Researcher: The target is UPF0386 protein Bind_1628 from Beijerinckia indica subsp. indica.

Target sequence: MNISRSEQRVLHVLAQGGYVRHQRADNGRILDVLCFTRDGHVLADCTLEVFVKLRRKRLIESKASSPYRISDKGRRSVRAQLDNR

Starting minibinder: MSLKKYKIYFPPKAFKSEKEQEEFIEKLVEFLKSKGYKVEYLPDKSVIITGEDLFKELLDIVKFRRSQGIPKSFKYEEIQ

Predicted complex (target, then binder):
Amino acid sequence: MNISRSEQRVLHVLAQGGYVRHQRADNGRILDVLCFTRDGHVLADCTLEVFVKLRRKRLIESKASSPYRISDKGRRSVRAQLDNR
Amino acid sequence: MSLKKYKIYFPPKAFKSEKEQEEFIEKLVEFLKSKGYKVEYLPDKSVIITGEDLFKELLDIVKFRRSQGIPKSFKYEEIQ
Repeated sequence: MNISRSEQRVLHVLAQGGYVRHQRADNGRILDVLCFTRDGHVLADCTLEVFVKLRRKRLIESKASSPYRISDKGRRSVRAQLDNR
Repeated sequence: MSLKKYKIYFPPKAFKSEKEQEEFIEKLVEFLKSKGYKVEYLPDKSVIITGEDLFKELLDIVKFRRSQGIPKSFKYEEIQ
């Protein structure tokens, strides 16, 4: 699985307890996202494009319209990349 | 709906120099004022934003930072 550098940064933030808030249009499409760290920072690298790719790869997930958090698959992906250093 | 104040700080490590940091923040303040936000630039190089919708304000800051080619994080905290 190919994960870009920006996707990796977002996943690492989410693995540390971060989350992604989203805003939807009237038709239900996600218009915009913001990635928040556990420590009170906003990560500018989390563009909508990065978010969509992470969601398509099932590396992040949302329950009951809550903010997106790292999935089990996402956590495994972060660990595998650290092991390949 | 109540107005909230947020302090925004851009770490100096995100910039090549202190001058680049200051120029960025000055441009950001002008941009935010042009959008109608209530903005104060503080001597410690932080920015205070007053508003009702934190998501909209933070999103505009993120988009502005991205347009300037500075795609790193910034710190925010509510102070009211």

Modeller: All structures and binding outcomes here are computed, not measured.

Researcher: Do the binder replacements p.Phe55Ile, p.Arg66Ser and p.Lys75Thr strengthen or weaken the complex?

Modeller: They are predicted to weaken it greatly. Originally, binder Phe55 rests against target residues 21–23 and 32–34, Arg66 hydrogen-bonds to the target's Ala44 backbone, and Lys75 touches target His41. The variant has no reliable docking arrangement, and no single replacement can be blamed. The starting design stays.

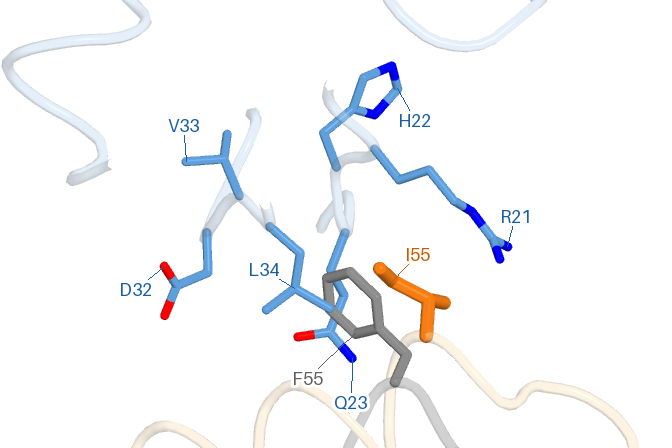
Binder p.Phe55Ile (old side chain gray, new orange) beside target Arg21, His22, Gln23, Asp32, Val33 and Leu34 (blue). The close-ups each come from a single predicted structure, whose polar contacts are dashed; the description keeps to bonds found in a majority of the models.

Researcher: Would p.Pro11Tyr, p.Ser73Pro and p.Phe74Tyr leave binding unaffected?

Modeller: No, predicted binding rises, making this the best design so far. Binder Tyr11 touches and hydrogen-bonds to target His41, where proline had no lasting contact. Binder Pro73 settles against target Leu43, which serine only grazed, while Tyr74 keeps the backbone hydrogen bond to target Val42. Either loop contact could contribute.

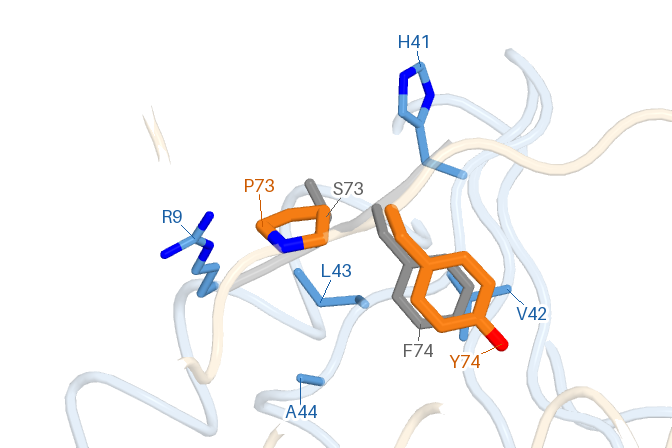
Binder p.Phe74Tyr and p.Ser73Pro beside target Arg9, His41, Val42, Leu43 and Ala44.

Researcher: Does that new design bind worse after p.Leu59Val, p.Pro73Thr and p.Tyr76Gln?

Modeller: Yes, it is predicted to bind worse. Binder Val59 keeps leucine's contacts, but Thr73 loses target Leu43. Binder Gln76 gives up tyrosine's packing around target Phe36 and its backbone bond to target Gly40, and the binder shifts. An aromatic ring may help seat this strand.

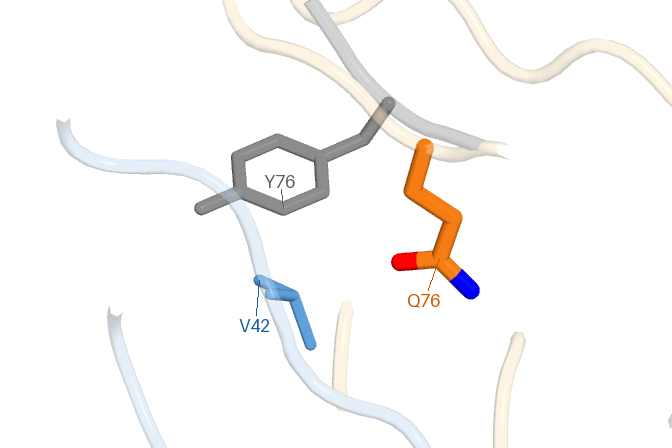
Binder p.Tyr76Gln near target Val42, with the old binder overlaid on the new pose.

Researcher: Do p.Lys56Ser, p.Leu58Ser and p.Lys75Tyr tighten or loosen the complex?

Modeller: They loosen it, by prediction. Binder position 56 had little contact to lose. Binder Ser58 still meets target Phe36, and also Leu34 and Val42, but a small polar group probably suits that greasy patch poorly. Binder Tyr75 also lacks lysine's hydrogen bond to the target's Asp39 backbone.

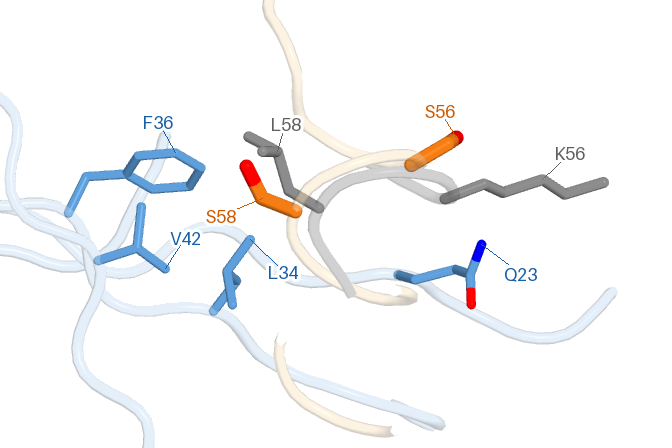
Binder p.Leu58Ser and p.Lys56Ser beside target Gln23, Leu34, Phe36 and Val42.

Researcher: Is binding unchanged by p.Leu59Ile, p.Arg66Tyr and p.Lys72Met?

Modeller: No, computed binding drops sharply, with no dependable pose. Beforehand, binder Leu59 lies against target Asp32 and Leu34, Lys72 skims target Ala44, and Arg66 hydrogen-bonds to the target backbone at Ala44 and Cys46. Tyrosine cannot reproduce arginine's several hydrogen-bond donors, which is one plausible cause.

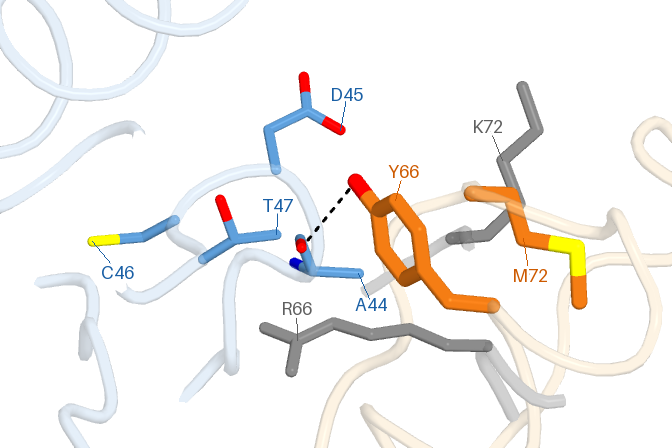
Binder p.Arg66Tyr and p.Lys72Met beside target Ala44, Asp45, Cys46 and Thr47.

Researcher: Is the binder worse with p.Tyr11Asp, p.Pro43Ser and p.Pro73Ser?

Modeller: Yes, modelled binding is worse. Binder Asp11 loses target His41, while binder position 43 has no stable contact either way. Binder Ser73 trades packing against target Leu43 for contact with target His41 and a hydrogen bond to the Val42 backbone, apparently without making up the losses.

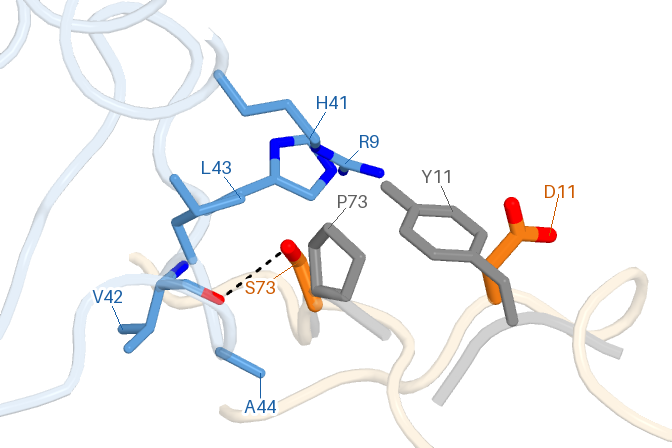
Binder p.Pro73Ser and p.Tyr11Asp beside target Arg9, His41, Val42, Leu43 and Ala44.

Researcher: Do p.Tyr11Glu, p.Gln21Phe and p.Tyr76Phe strengthen or weaken binding?

Modeller: They weaken predicted binding. Binder positions 11 and 76 both lose target His41, although Phe76 retains target Phe36, Gly40 and Val42. Binder position 21 stays off the interface. This round cannot separate their effects.

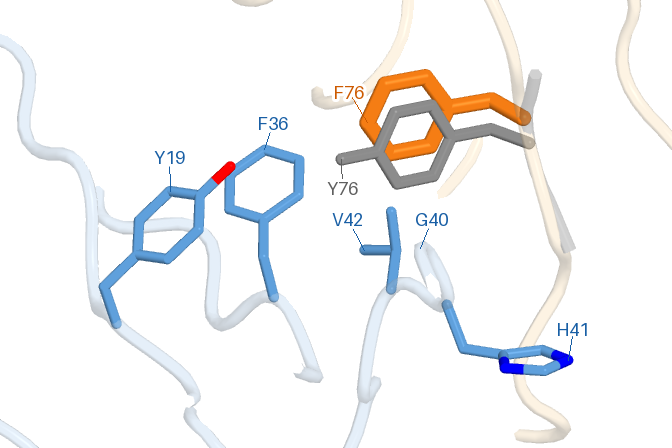
Binder p.Tyr76Phe beside target Tyr19, Phe36, Gly40, His41 and Val42.

Researcher: Would p.Tyr11Glu, p.Pro71Lys and p.Pro73Ser leave affinity as it is?

Modeller: No, it is expected to fall. Binder Glu11 loses target His41, and Lys71, like proline, only brushes target Ala44. Binder Ser73 exchanges target Leu43 for hydrogen bonds to the target's Val42 and Ala44 backbone, while binder Arg66 loses its own bond to that alanine. New hydrogen bonds need not bring a net gain.

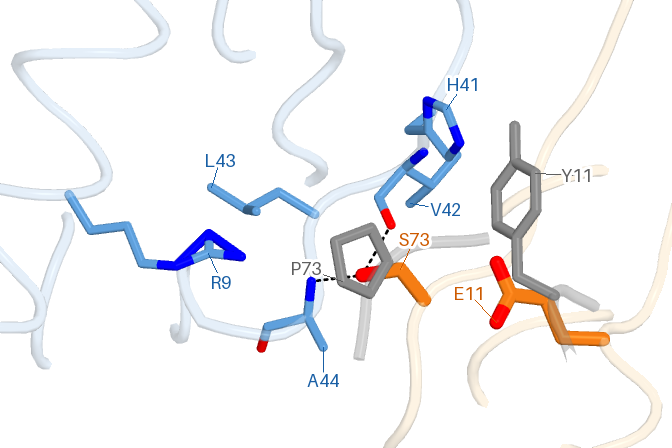
Binder p.Pro73Ser and p.Tyr11Glu beside target Arg9, His41, Val42, Leu43 and Ala44.

Researcher: Is a variant with p.Phe55Gln, p.Pro71Val and p.Lys75Val worse than the best design so far?

Modeller: Yes, far worse in the prediction, and its placement is uncertain. Binder Pro71 had little contact, but Phe55 covered six target residues, and Lys75 bonded to the target's Asp39 backbone. Losing the broad ring or the lysine's donor group could each matter.

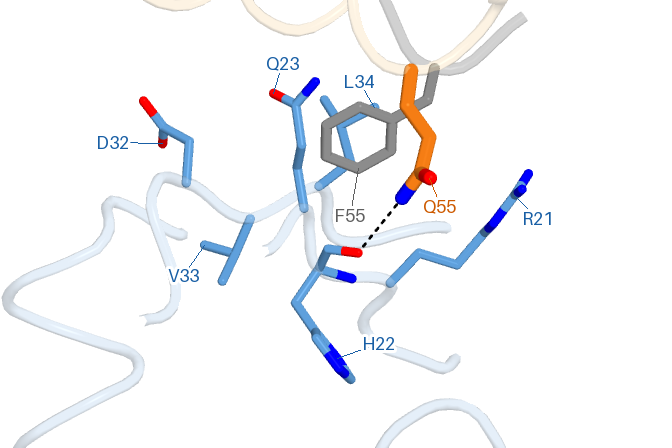
Binder p.Phe55Gln beside target Arg21, His22, Gln23, Asp32, Val33 and Leu34.

Researcher: Do p.Glu20Lys, p.Arg65Gln and p.Pro71Tyr strengthen or weaken the complex?

Modeller: They greatly strengthen the modelled complex, giving the new best design so far. Binder Tyr71 lies against target Ala44, which proline hardly reached. Binder Gln65 now grazes that alanine, and Lys20 has no lasting contact. Binder Leu58 also gains target Val42, and Pro73 gains target His41. Closer packing may help, though no replacement earns the credit alone.

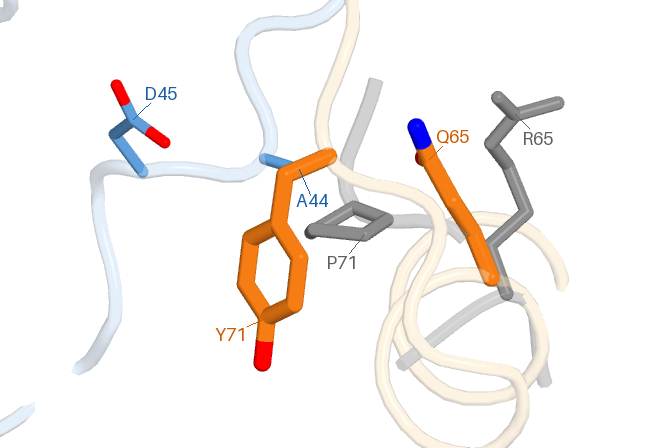
Binder p.Pro71Tyr and p.Arg65Gln beside target Ala44 and Asp45.

Researcher: Would p.Lys13Gly leave that design's binding unaffected?

Modeller: Yes, predicted binding is essentially unaffected, and the replacement is not kept. Neither residue in this binder loop holds onto the target. Some contacts elsewhere rearrange, with little apparent consequence.

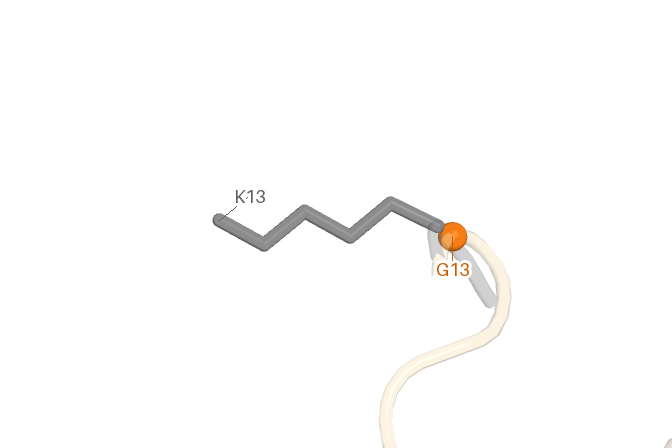
Binder p.Lys13Gly, with no target residue close enough to draw.

Researcher: Is binding poorer after p.Lys63His, p.Gln65Trp and p.Arg66Tyr?

Modeller: Yes, much poorer as computed, with no trustworthy pose. Binder Gln65 was peripheral, but Lys63 formed a salt bridge with target Asp32, and Arg66 bonded to the target backbone. Mostly neutral histidine and bulky tyrosine are probably poor substitutes for these long, positive side chains.

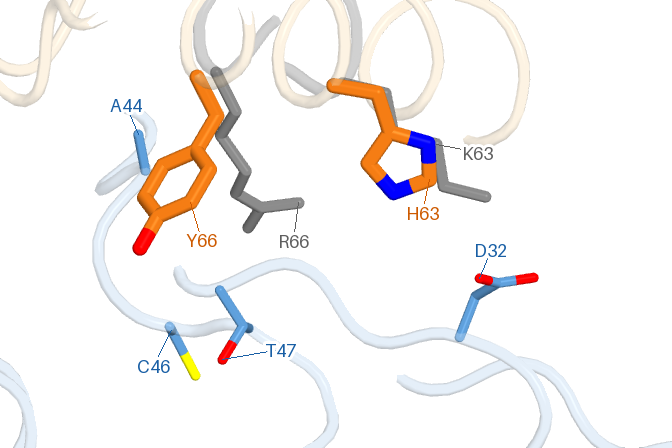
Binder p.Arg66Tyr and p.Lys63His beside target Asp32, Ala44, Cys46 and Thr47.

Researcher: Do p.Tyr11Asp, p.Tyr74Phe and p.Tyr76Phe make the complex stronger or weaker?

Modeller: Neither, by prediction, so the best design so far stands. The binder's phenylalanines preserve the backbone bonds to target Val42 and Gly40 and most of the packing, suggesting the hydroxyls are dispensable. Binder Asp11 loses target His41, so that contact seems inessential in this design.

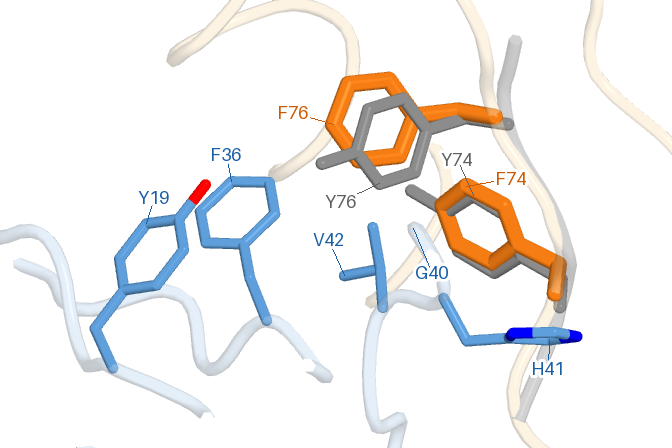
Binder p.Tyr76Phe and p.Tyr74Phe beside target Tyr19, Phe36, Gly40, His41 and Val42.

Researcher: Is it true that p.Thr50Leu, p.Leu59Lys and p.Tyr76Phe make no difference?

Modeller: No, predicted binding drops. Binder position 50 remains off the interface, and Phe76 keeps tyrosine's contacts. Binder Lys59 forms a salt bridge with target Asp32, which leucine simply touched, but binder Lys63 loses its own. The lysines may compete for one carboxylate. Binder Val62 also loses target Val42 and Ala44.

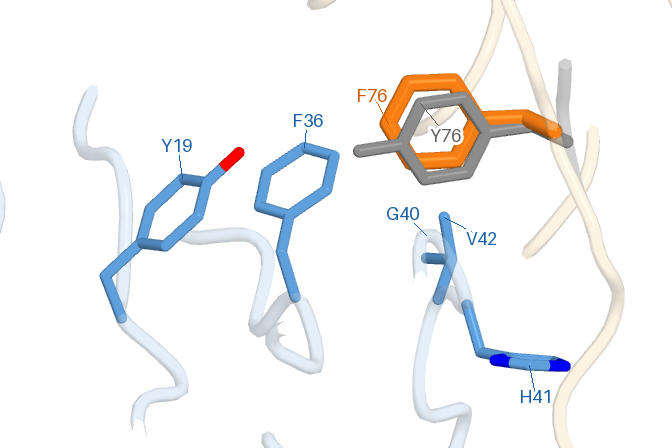
Binder p.Tyr76Phe beside target Tyr19, Phe36, Gly40, His41 and Val42.

Researcher: Does the binder fare worse with p.Pro73Ser, p.Tyr74Phe and p.Tyr76Phe?

Modeller: Yes, its computed binding is worse. All three positions keep their contacts, though binder Val62 and Tyr71 lose packing. Those losses and both phenylalanines were tolerated alongside p.Tyr11Asp, so suspicion falls on binder Ser73, which may loosen a loop that proline stiffens.

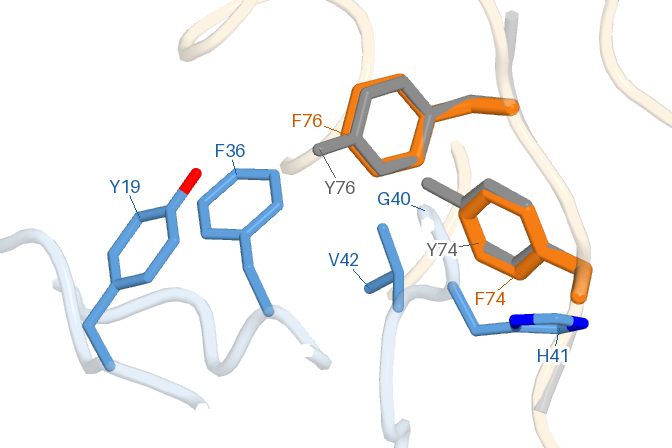
Binder p.Tyr76Phe and p.Tyr74Phe beside target Tyr19, Phe36, Gly40, His41 and Val42.

Researcher: Does p.Glu52Asp strengthen or weaken the complex?

Modeller: It strengthens it slightly in the prediction and is carried forward. Neither acidic side chain steadily touches the target. Binder Leu59 regains target Leu34, but the contacts offer no clear explanation.

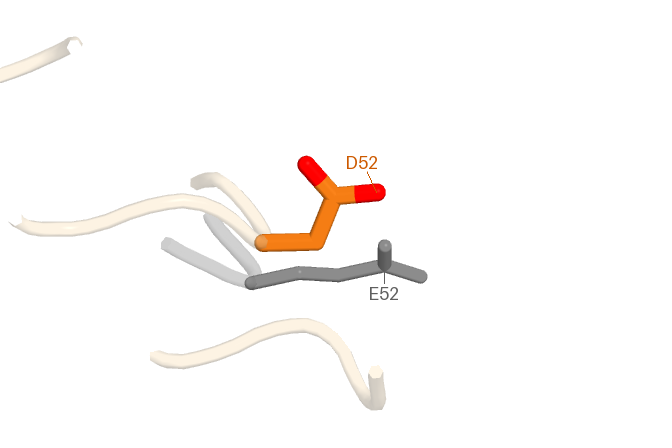
Binder p.Glu52Asp, with no target residue close enough to draw.

Researcher: Would p.Pro73Phe leave binding unaffected?

Modeller: No, modelled binding falls. Binder Phe73 reaches target Val13, Thr37 and Leu43 as well as the His41 that proline touched. However, binder Arg66 loses packing against target Ala44, and Lys75 loses its bond to target Asp39. Proline's backbone constraint may matter more than extra contact.

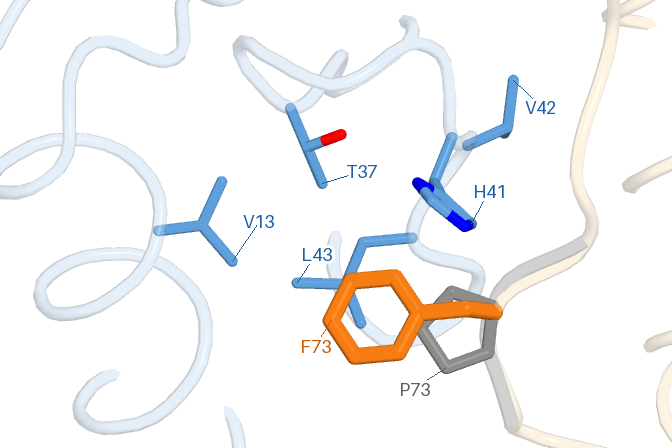
Binder p.Pro73Phe beside target Val13, Thr37, His41, Val42 and Leu43.

Researcher: Which design is best overall?

Modeller: The one carrying p.Pro11Tyr, p.Glu20Lys, p.Glu52Asp, p.Arg65Gln, p.Pro71Tyr, p.Ser73Pro and p.Phe74Tyr, which is predicted to bind far better than the start.

Final sequence: MSLKKYKIYFYPKAFKSEKKQEEFIEKLVEFLKSKGYKVEYLPDKSVIITGDDLFKELLDIVKFQRSQGIYKPYKYEEIQ

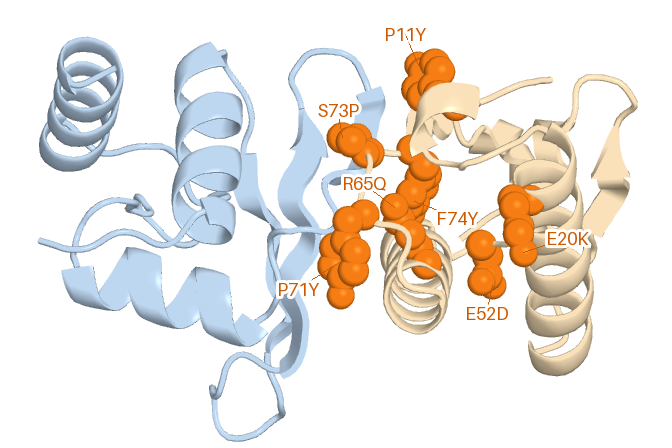
The final complex, with the target pale blue, the binder pale orange and changed side chains as orange spheres.

Researcher: What does this target want from a binder?

Modeller: The predictions favor a helix and a strand working together, though most evidence comes from combined replacements. On the binder helix, they favor aromatic Phe55 across the target's strands, with nonpolar Leu58, Leu59 and Val62 over the patch formed by target Leu34, Phe36 and Val42. Positive binder Lys63 pairs with target Asp32, and Arg66 bonds to the target's Ala44 and Cys46 backbone.

On the binder strand, tyrosine or phenylalanine at 74 and 76 suits backbone pairing with target Val42 and Gly40, while Lys75 reaches target Asp39. The preceding binder loop does best with rigid Pro73. Binder Tyr71 against target Ala44 accompanies the largest predicted gain, whereas binder Tyr11 seems less essential.

The predictions argue against replacing binder Phe55, Arg66 or Pro73, and against putting serine at 58, lysine at 59 or glutamine at 76, even where a replacement offers new contacts.